Fitting a nanobody to a helical face of a bacterial monooxygenase

How does a protein grip a surface where greasy and charged side chains lie side by side? This site, on an antibiotic biosynthesis monooxygenase from Pseudomonadota, sets leucine, methionine and threonines among glutamates, along a helical stretch and an adjoining loop. A binder has to cover the nonpolar atoms while leaving the polar ones either a partner or access to water.

The target sequence is: MIYEIALLPVHKEYVERFSCAFAEVALLLSRAKGYGGHLLARGVETPELFNLIVRWESLEDHTPGFEASEDHLTFMTGLQKYFSEEPRVYHIEGEGESFDTDDDMSSAVRTGNASASRGLWR

The starting nanobody is: EVQLVESGGGLVQPGGSLTLSCAASGFPVSSSVLAWYRQAPGKKRELVAGIYFYGFSSYMDSVKGRFTISRDNAKNSVYLQMNSLRAEDTAVYYCAAPADDEDYTPYWGQGTLVTVSS

Backbone model:
Amino acid sequence: MIYEIALLPVHKEYVERFSCAFAEVALLLSRAKGYGGHLLARGVETPELFNLIVRWESLEDHTPGFEASEDHLTFMTGLQKYFSEEPRVYHIEGEGESFDTDDDMSSAVRTGNASASRGLWR
Amino acid sequence: EVQLVESGGGLVQPGGSLTLSCAASGFPVSSSVLAWYRQAPGKKRELVAGIYFYGFSSYMDSVKGRFTISRDNAKNSVYLQMNSLRAEDTAVYYCAAPADDEDYTPYWGQGTLVTVSS
Repeated sequence: MIYEIALLPVHKEYVERFSCAFAEVALLLSRAKGYGGHLLARGVETPELFNLIVRWESLEDHTPGFEASEDHLTFMTGLQKYFSEEPRVYHIEGEGESFDTDDDMSSAVRTGNASASRGLWR
Repeated sequence: EVQLVESGGGLVQPGGSLTLSCAASGFPVSSSVLAWYRQAPGKKRELVAGIYFYGFSSYMDSVKGRFTISRDNAKNSVYLQMNSLRAEDTAVYYCAAPADDEDYTPYWGQGTLVTVSS
């Protein structure tokens, strides 16, 4: 399983609006071939640095697949005004997840605690 | 007013090379997404290559390794270097800049004809 990690530096004046701006173009990402879900997360230490994590069935589905598409052109055109500098993108490979899910939270009452996922999807 | 003016098209033999130019006015290419499209007779217009404001470039599979998109910020221009040309590359080539409006409707140039024939 391939995960795209995109570090998205956003102008400070747009930090509160960026999630809504992303939502307006998110369909262009979510309809891509090989798309398996995403998380858009705001930095804790650096709130203007958003992290976009995208699950892809293969590296080729993201690059060159999505990146060479008209949807990617439109997606980035819709977001460009929010970026304070060049986004940084890299990929990691994982065999699976070891996070508790929200479905496990109800059964965790017997054990006392459950941990929240960092936003990796199921 | 946004304008895109293509040039550099012509007749070339298979295996030959051409450089297409797109002169932009009304906006800086340094902070924009730009693309080259082509349309062969009787076919739909297709995306050939894109270049992003941070220097990333993308290509359709059939031109990868043969075509190179590039940008010259001082001339406010975008180029498409086409090498190892094939008959199937024959088309009108268009420069496009997606507008940052509600519909993201592209601005298009008038096109430049590339003919690859022996």

Numbering runs sequentially along each chain, without an antibody scheme. Nothing here is measured: the structures and the effects on binding are a computational model's estimates, presumably sensible ones. Each variant makes one substitution in the template, the best design so far, which at first is the starting nanobody.

1. What happens with isoleucine in place of Ser58, a CDR2 residue that touches target Ala68 and hydrogen bonds to the backbone of Glu67? Predicted binding is reduced, and serine stays. Isoleucine touches target Ala68 and Leu73, but the backbone bond is gone, as is the hydrogen bond from binder Tyr37 to target Glu70. The added nonpolar contact probably cannot repay those losses.

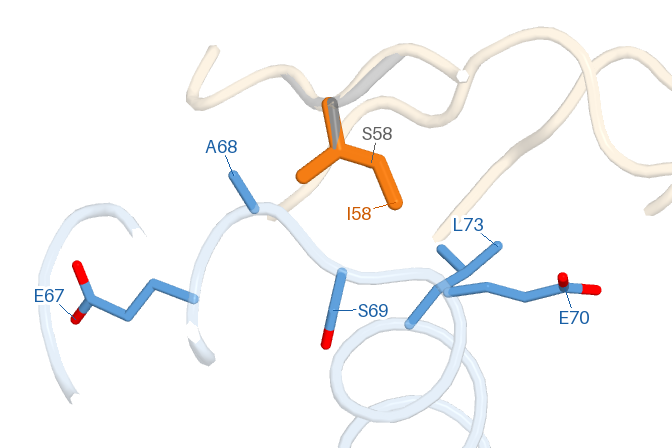
Isoleucine (orange) in place of Ser58 (gray), with target Glu67, Ala68, Glu70 and Leu73 in blue. Only one of the repeated predictions is pictured each time, with dashes for its possible hydrogen bonds; the discussion ignores those that don't recur across predictions.

2. Ala99 in CDR3 only grazes target Thr77, so what does tyrosine in its place do? It reduces predicted binding and is set aside. The ring makes no more than the same glancing contact, so its bulk apparently adds nothing useful to the interface.

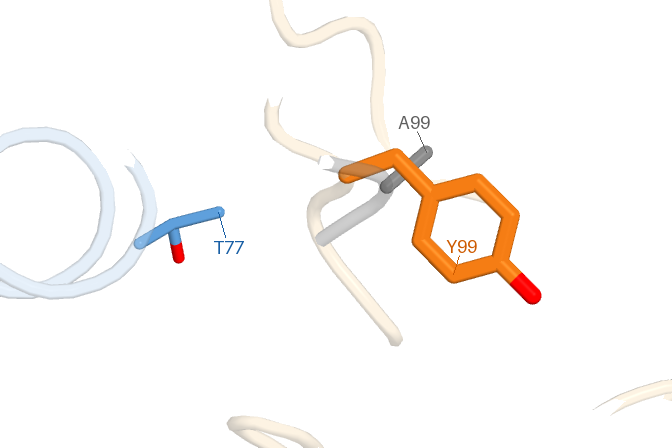
Tyrosine in place of Ala99, with target Thr77.

3. Tyr54 in CDR2 rests against target Met76, Glu86 and Pro87. How does methionine fare in its place? Predicted binding is greatly reduced, and the template stands. No reliable complex emerges, so we can only infer that a flexible chain is a poor substitute for a flat ring against this target loop.

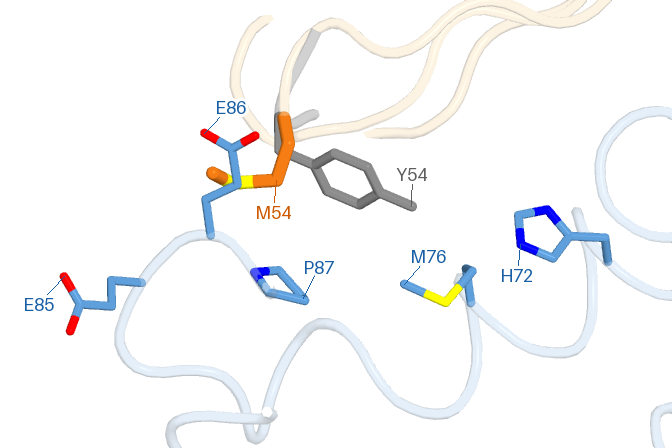
Methionine in place of Tyr54, with target Met76, Glu86 and Pro87.

4. What about proline in place of Tyr52, the CDR2 residue that hydrogen bonds to target His72 and lies against His72, Leu73 and Met76? Predicted binding is sharply reduced, and the variant cannot be placed with confidence. Proline offers neither an aromatic face nor a hydroxyl, and it may also distort the CDR2 backbone.

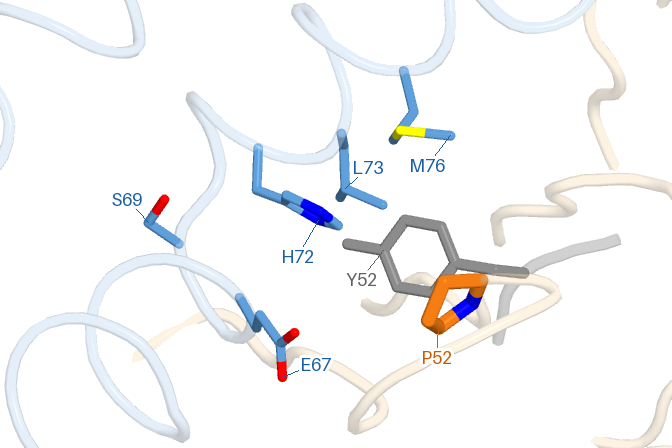
Proline in place of Tyr52, with target His72, Leu73 and Met76.

5. In CDR3, Tyr104 covers Thr74, Thr77 and Gly78 on the target helix. What follows from leucine in its place? A large reduction in predicted binding follows, with no trustworthy arrangement of the two proteins. Glycine leaves a shallow spot on a helix, which a flat ring plausibly fits better than a branched chain.

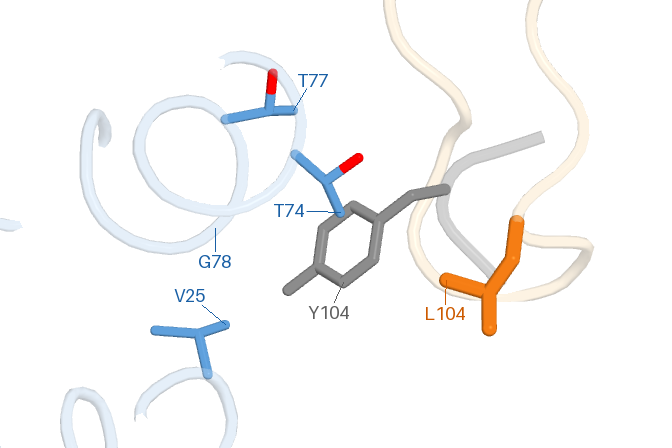
Leucine in place of Tyr104, with target Thr74, Thr77 and Gly78.

6. Can asparagine serve in place of Tyr52, which bonds to target His72 and touches Leu73 and Met76? Predicted binding is greatly reduced, and the docking is uncertain. An amide can form hydrogen bonds, but this one is probably too short and polar to reach the histidine and cover its greasy neighbours.

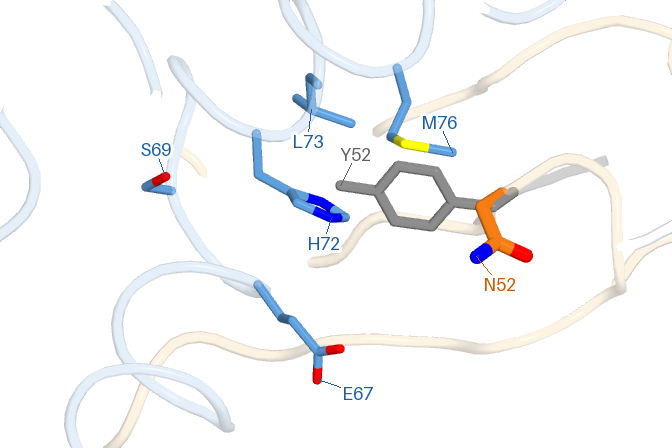
Asparagine in place of Tyr52, with target His72, Leu73 and Met76.

7. Val33 in CDR1 sits against target Leu73. What does one more carbon do, with leucine in place of Val33? It reduces predicted binding severely, leaving no dependable complex to inspect. The space against the helix may be too tight for a longer side chain that branches farther out.

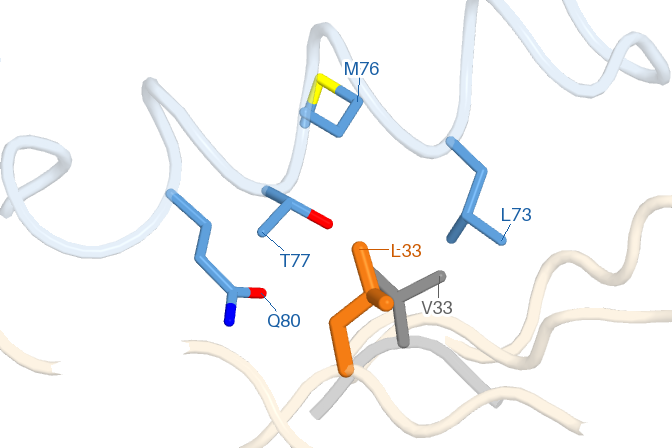
Leucine in place of Val33, with target Leu73, Met76, Thr77 and Gln80.

8. Given that Tyr104 touches target Thr74 and Thr77 as well as Gly78, would asparagine in its place suit the threonine hydroxyls? Predicted binding is strongly reduced. The variant finds no convincing position, and the likely cost is the broad surface that the ring lays over the helix.

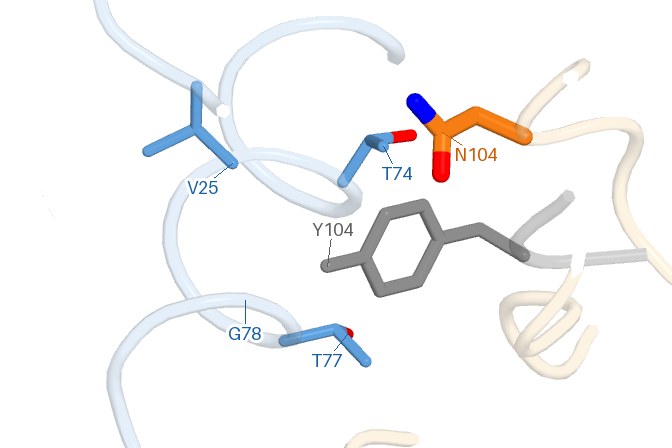
Asparagine in place of Tyr104, with target Thr74, Thr77 and Gly78.

9. How does asparagine do in place of Tyr54, whose target partners are Met76, Pro87 and the charged Glu86? Predicted binding is reduced by a wide margin, and the new contacts cannot be read reliably. A small amide presumably covers too little of this patch, whatever it might offer the glutamate.

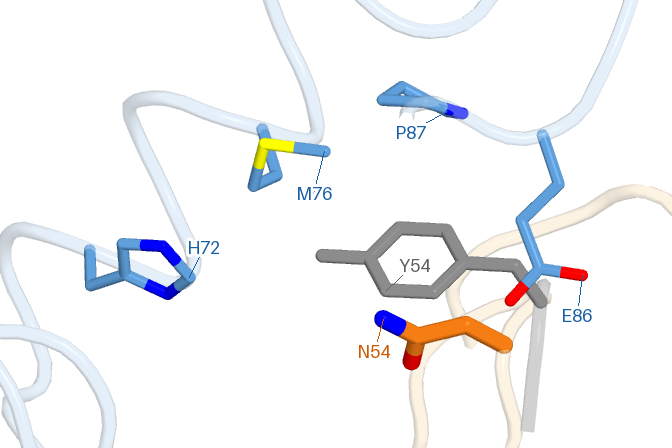
Asparagine in place of Tyr54, with target Met76, Glu86 and Pro87.

10. Phe56 in CDR2 leans on target Glu67. What comes of adding a hydroxyl, with tyrosine in place of Phe56? Predicted binding is reduced, so phenylalanine remains. The new ring still leans on Glu67, and the contacts do not explain the difference.

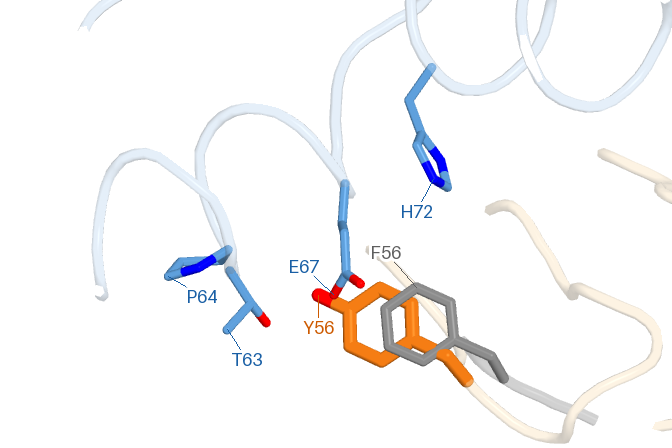
Tyrosine in place of Phe56, with target Pro64, Glu67 and His72.

11. What if threonine stands in place of Tyr104, the ring over target Thr74, Thr77 and Gly78? Predicted binding is heavily reduced, with no clear binding geometry. Threonine retains a hydroxyl but has little reach, which suggests, together with leucine and asparagine, that size and shape matter more here than polarity.

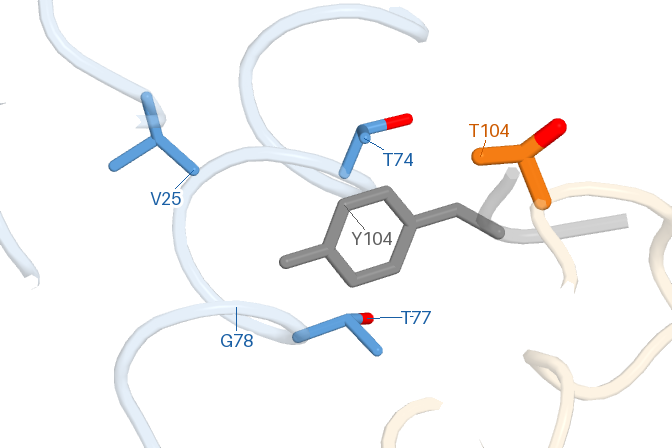
Threonine in place of Tyr104, with target Thr74, Thr77 and Gly78.

12. Phe53 in CDR2 meets target Gln80 and Phe83, where the helix gives way to a loop. What is the effect of serine in its place? Predicted binding is greatly reduced, and the modelled complex is unreliable. Serine may simply be too short to lie along Gln80.

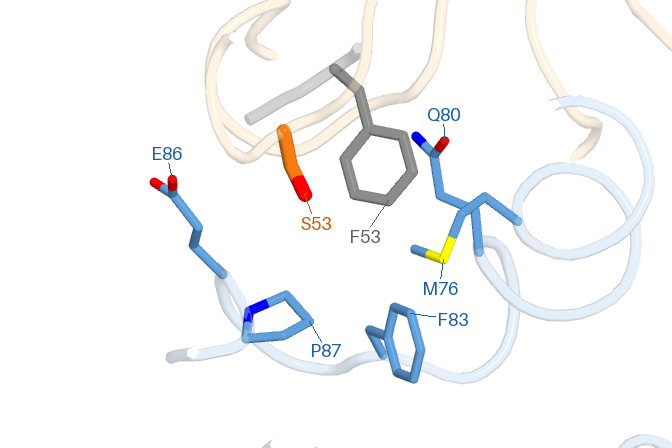
Serine in place of Phe53, with target Gln80 and Phe83.

13. What should we expect from tyrosine in place of Asp100, a CDR3 residue that merely brushes target Thr77 and Lys81? Predicted binding is sharply reduced, and no credible placement emerges. Such faint contacts do not account for so large an effect, though aspartate may shape CDR3 or complement the lysine's charge. The starting nanobody is still the template.

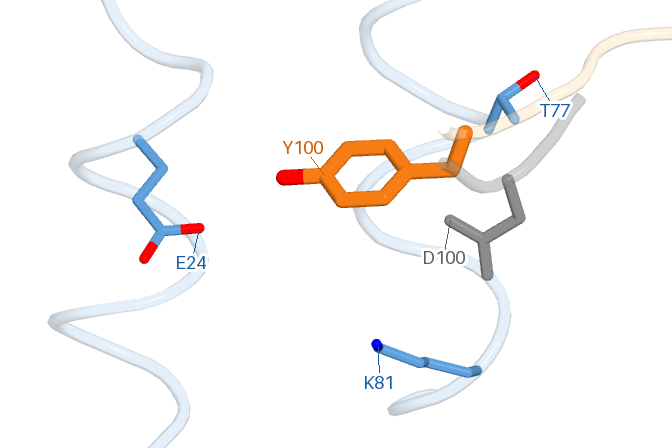
Tyrosine in place of Asp100, with target Glu24, Thr77 and Lys81.

14. Pro98, also in CDR3, touches target Thr77. How does phenylalanine fare in its place? Predicted binding is improved, and this variant becomes the template. Phe98 keeps the Thr77 contact and reaches target Leu73, while binder Val33 gains contact with target Met76 and Thr77. The ring probably fills spare room and seats the helix more snugly.

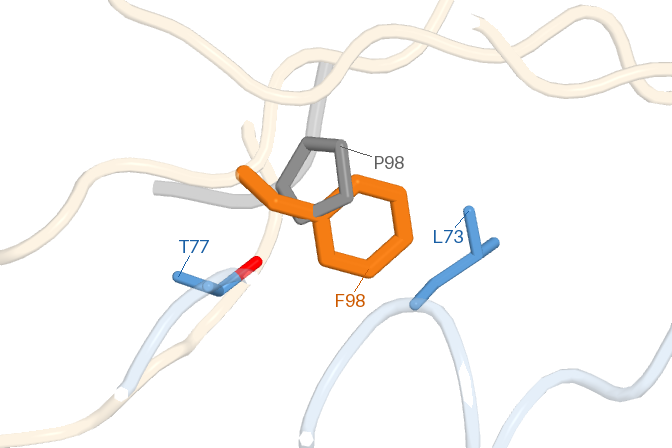
Phenylalanine in place of Pro98, with target Leu73 and Thr77.

15. Since Phe56 rests on the target's acidic Glu67, what does arginine in its place bring? Predicted binding is reduced, and the substitution is dropped. Arg56 does form a salt bridge with Glu67, and binder Asp101 now touches target Thr77. The ion pair may be worth less than the ring's packing, since both charges must shed water and a flexible chain must hold still.

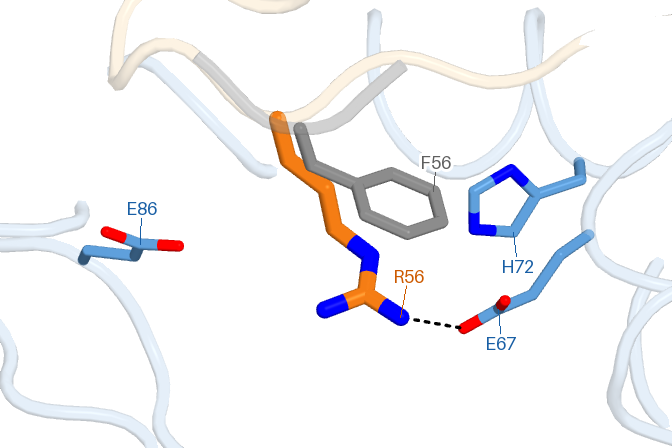
Arginine in place of Phe56, with target Glu67, His72 and Glu86.

16. On this template, what happens with serine in place of Tyr104, which still covers target Thr74, Thr77 and Gly78? Predicted binding is reduced, so tyrosine stays. Ser104 has no lasting contact with the target, and binder Val33 loses target Met76, again suggesting a need for the ring. Phe98 may cushion the loss compared with earlier substitutions here, but serine is untested without it.

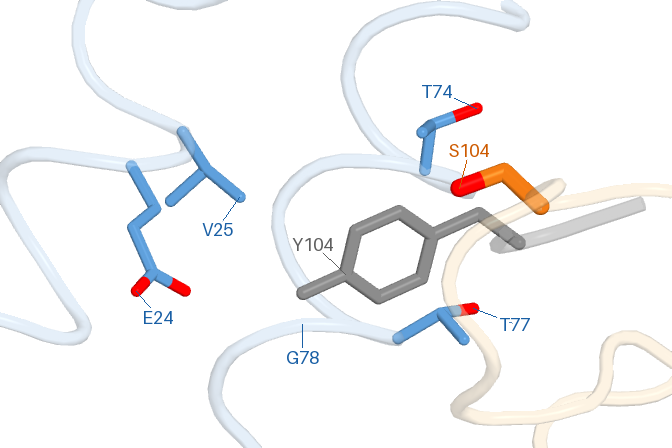
Serine in place of Tyr104, with target Thr74, Thr77 and Gly78.

17. What does removing a hydroxyl do, with phenylalanine in place of Tyr54, the neighbour of target Met76, Glu86 and Pro87? It improves predicted binding, and Phe54 joins Phe98 in the template. The ring leaves Met76 and lies along target Phe83, Glu85, Glu86 and Pro87. Taken with methionine and asparagine, this suggests that the ring is what counts, and that it settles against the loop more easily without the hydroxyl.

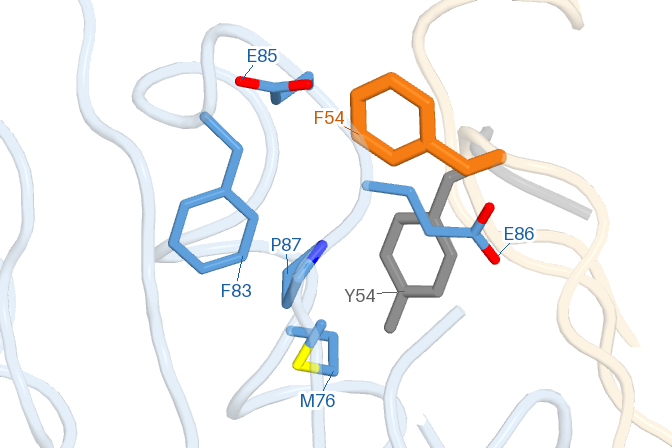
Phenylalanine in place of Tyr54, with target Met76, Phe83, Glu85, Glu86 and Pro87.

18. How does a smaller, polar ring behave, with histidine in place of Phe56, which lies against target Glu67? Predicted binding is reduced, and the template keeps phenylalanine. His56 instead touches and hydrogen bonds to target Glu86, while the binder's framework residues Ala35 and Tyr37 lose contact with target Leu73. The new bond seems to come at the expense of nonpolar packing.

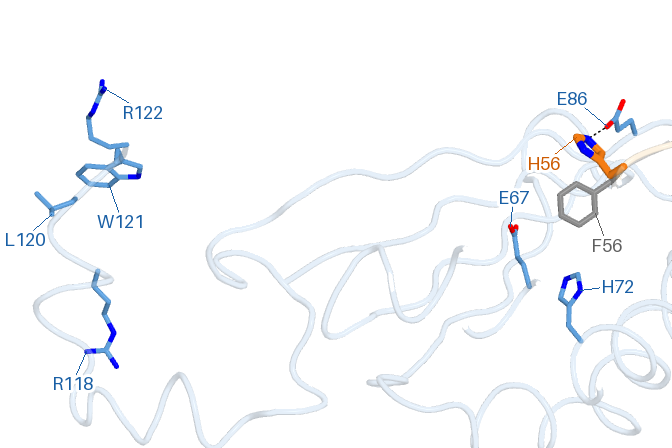
Histidine in place of Phe56, with target Glu67, His72 and Glu86.

19. Phe53 now lies against target Gln80 and hydrogen bonds to it through its own backbone. What about lysine in place of Phe53? Predicted binding is improved, and the substitution is kept. Lys53 preserves both interactions, the backbone of binder Ser31 gains a hydrogen bond to Gln80, and binder Phe54 loses target Pro87. Lysine's long carbon chain probably supplies packing that serine cannot, and its charge may suit this acidic surface, although it shows no salt bridge.

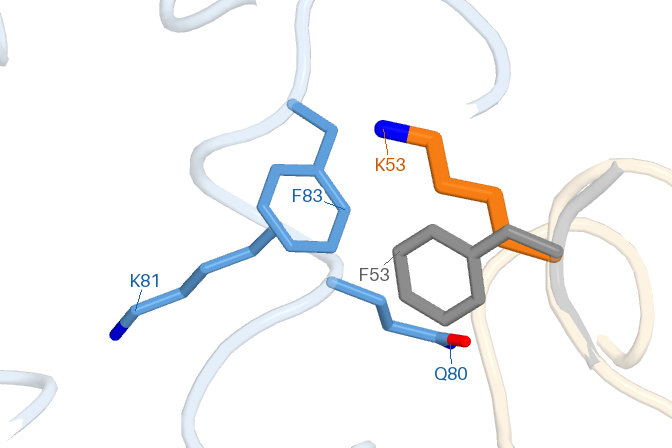
Lysine in place of Phe53, with target Gln80, Lys81 and Phe83.

The best design overall carries lysine in place of Phe53, phenylalanine in place of Tyr54 and phenylalanine in place of Pro98. Its predicted binding is greatly improved over the start, and its interface is modelled with confidence.

Its sequence is: EVQLVESGGGLVQPGGSLTLSCAASGFPVSSSVLAWYRQAPGKKRELVAGIYKFGFSSYMDSVKGRFTISRDNAKNSVYLQMNSLRAEDTAVYYCAAFADDEDYTPYWGQGTLVTVSS

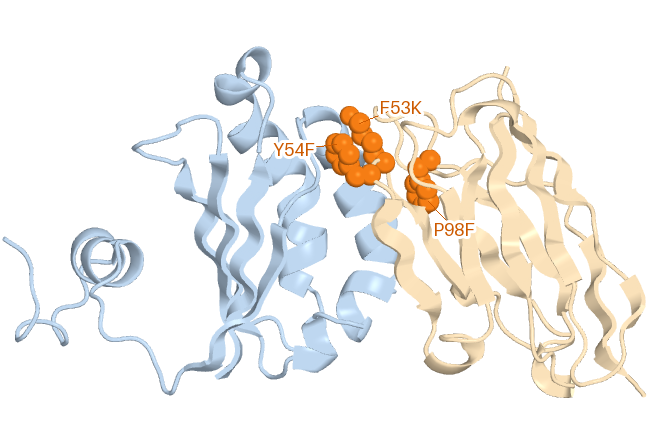
The final complex, with the target pale blue, the binder pale orange and the side chains that differ from the start as orange spheres.

What, then, does this target want from a binder? The predictions favor a close, largely aromatic cover over its helix from His72 to Gly78. On the binder, that means Tyr52 bonding to target His72, a compact Val33 and a broad Phe98 over target Leu73 and Thr77, and Tyr104 across target Thr74 and Gly78. The framework's Ala35, Tyr37 and Leu47 also surround target Leu73, and binder Asp101 forms a salt bridge with target Lys81, though no variant tests these positions.

Around that core, the predictions favor plain phenylalanine rings at binder positions 54 and 56, a hydrogen-bonding serine at 58, and a long side chain such as lysine at 53, where the binder's backbone holds target Gln80. They argue against giving up the rings at binder positions 52, 54 and 104, lengthening Val33, or putting tyrosine at 99 or 100. They also discourage trading Phe56 for a polar partner to the target's glutamates, since predicted binding is reduced even when the salt bridge or hydrogen bond forms.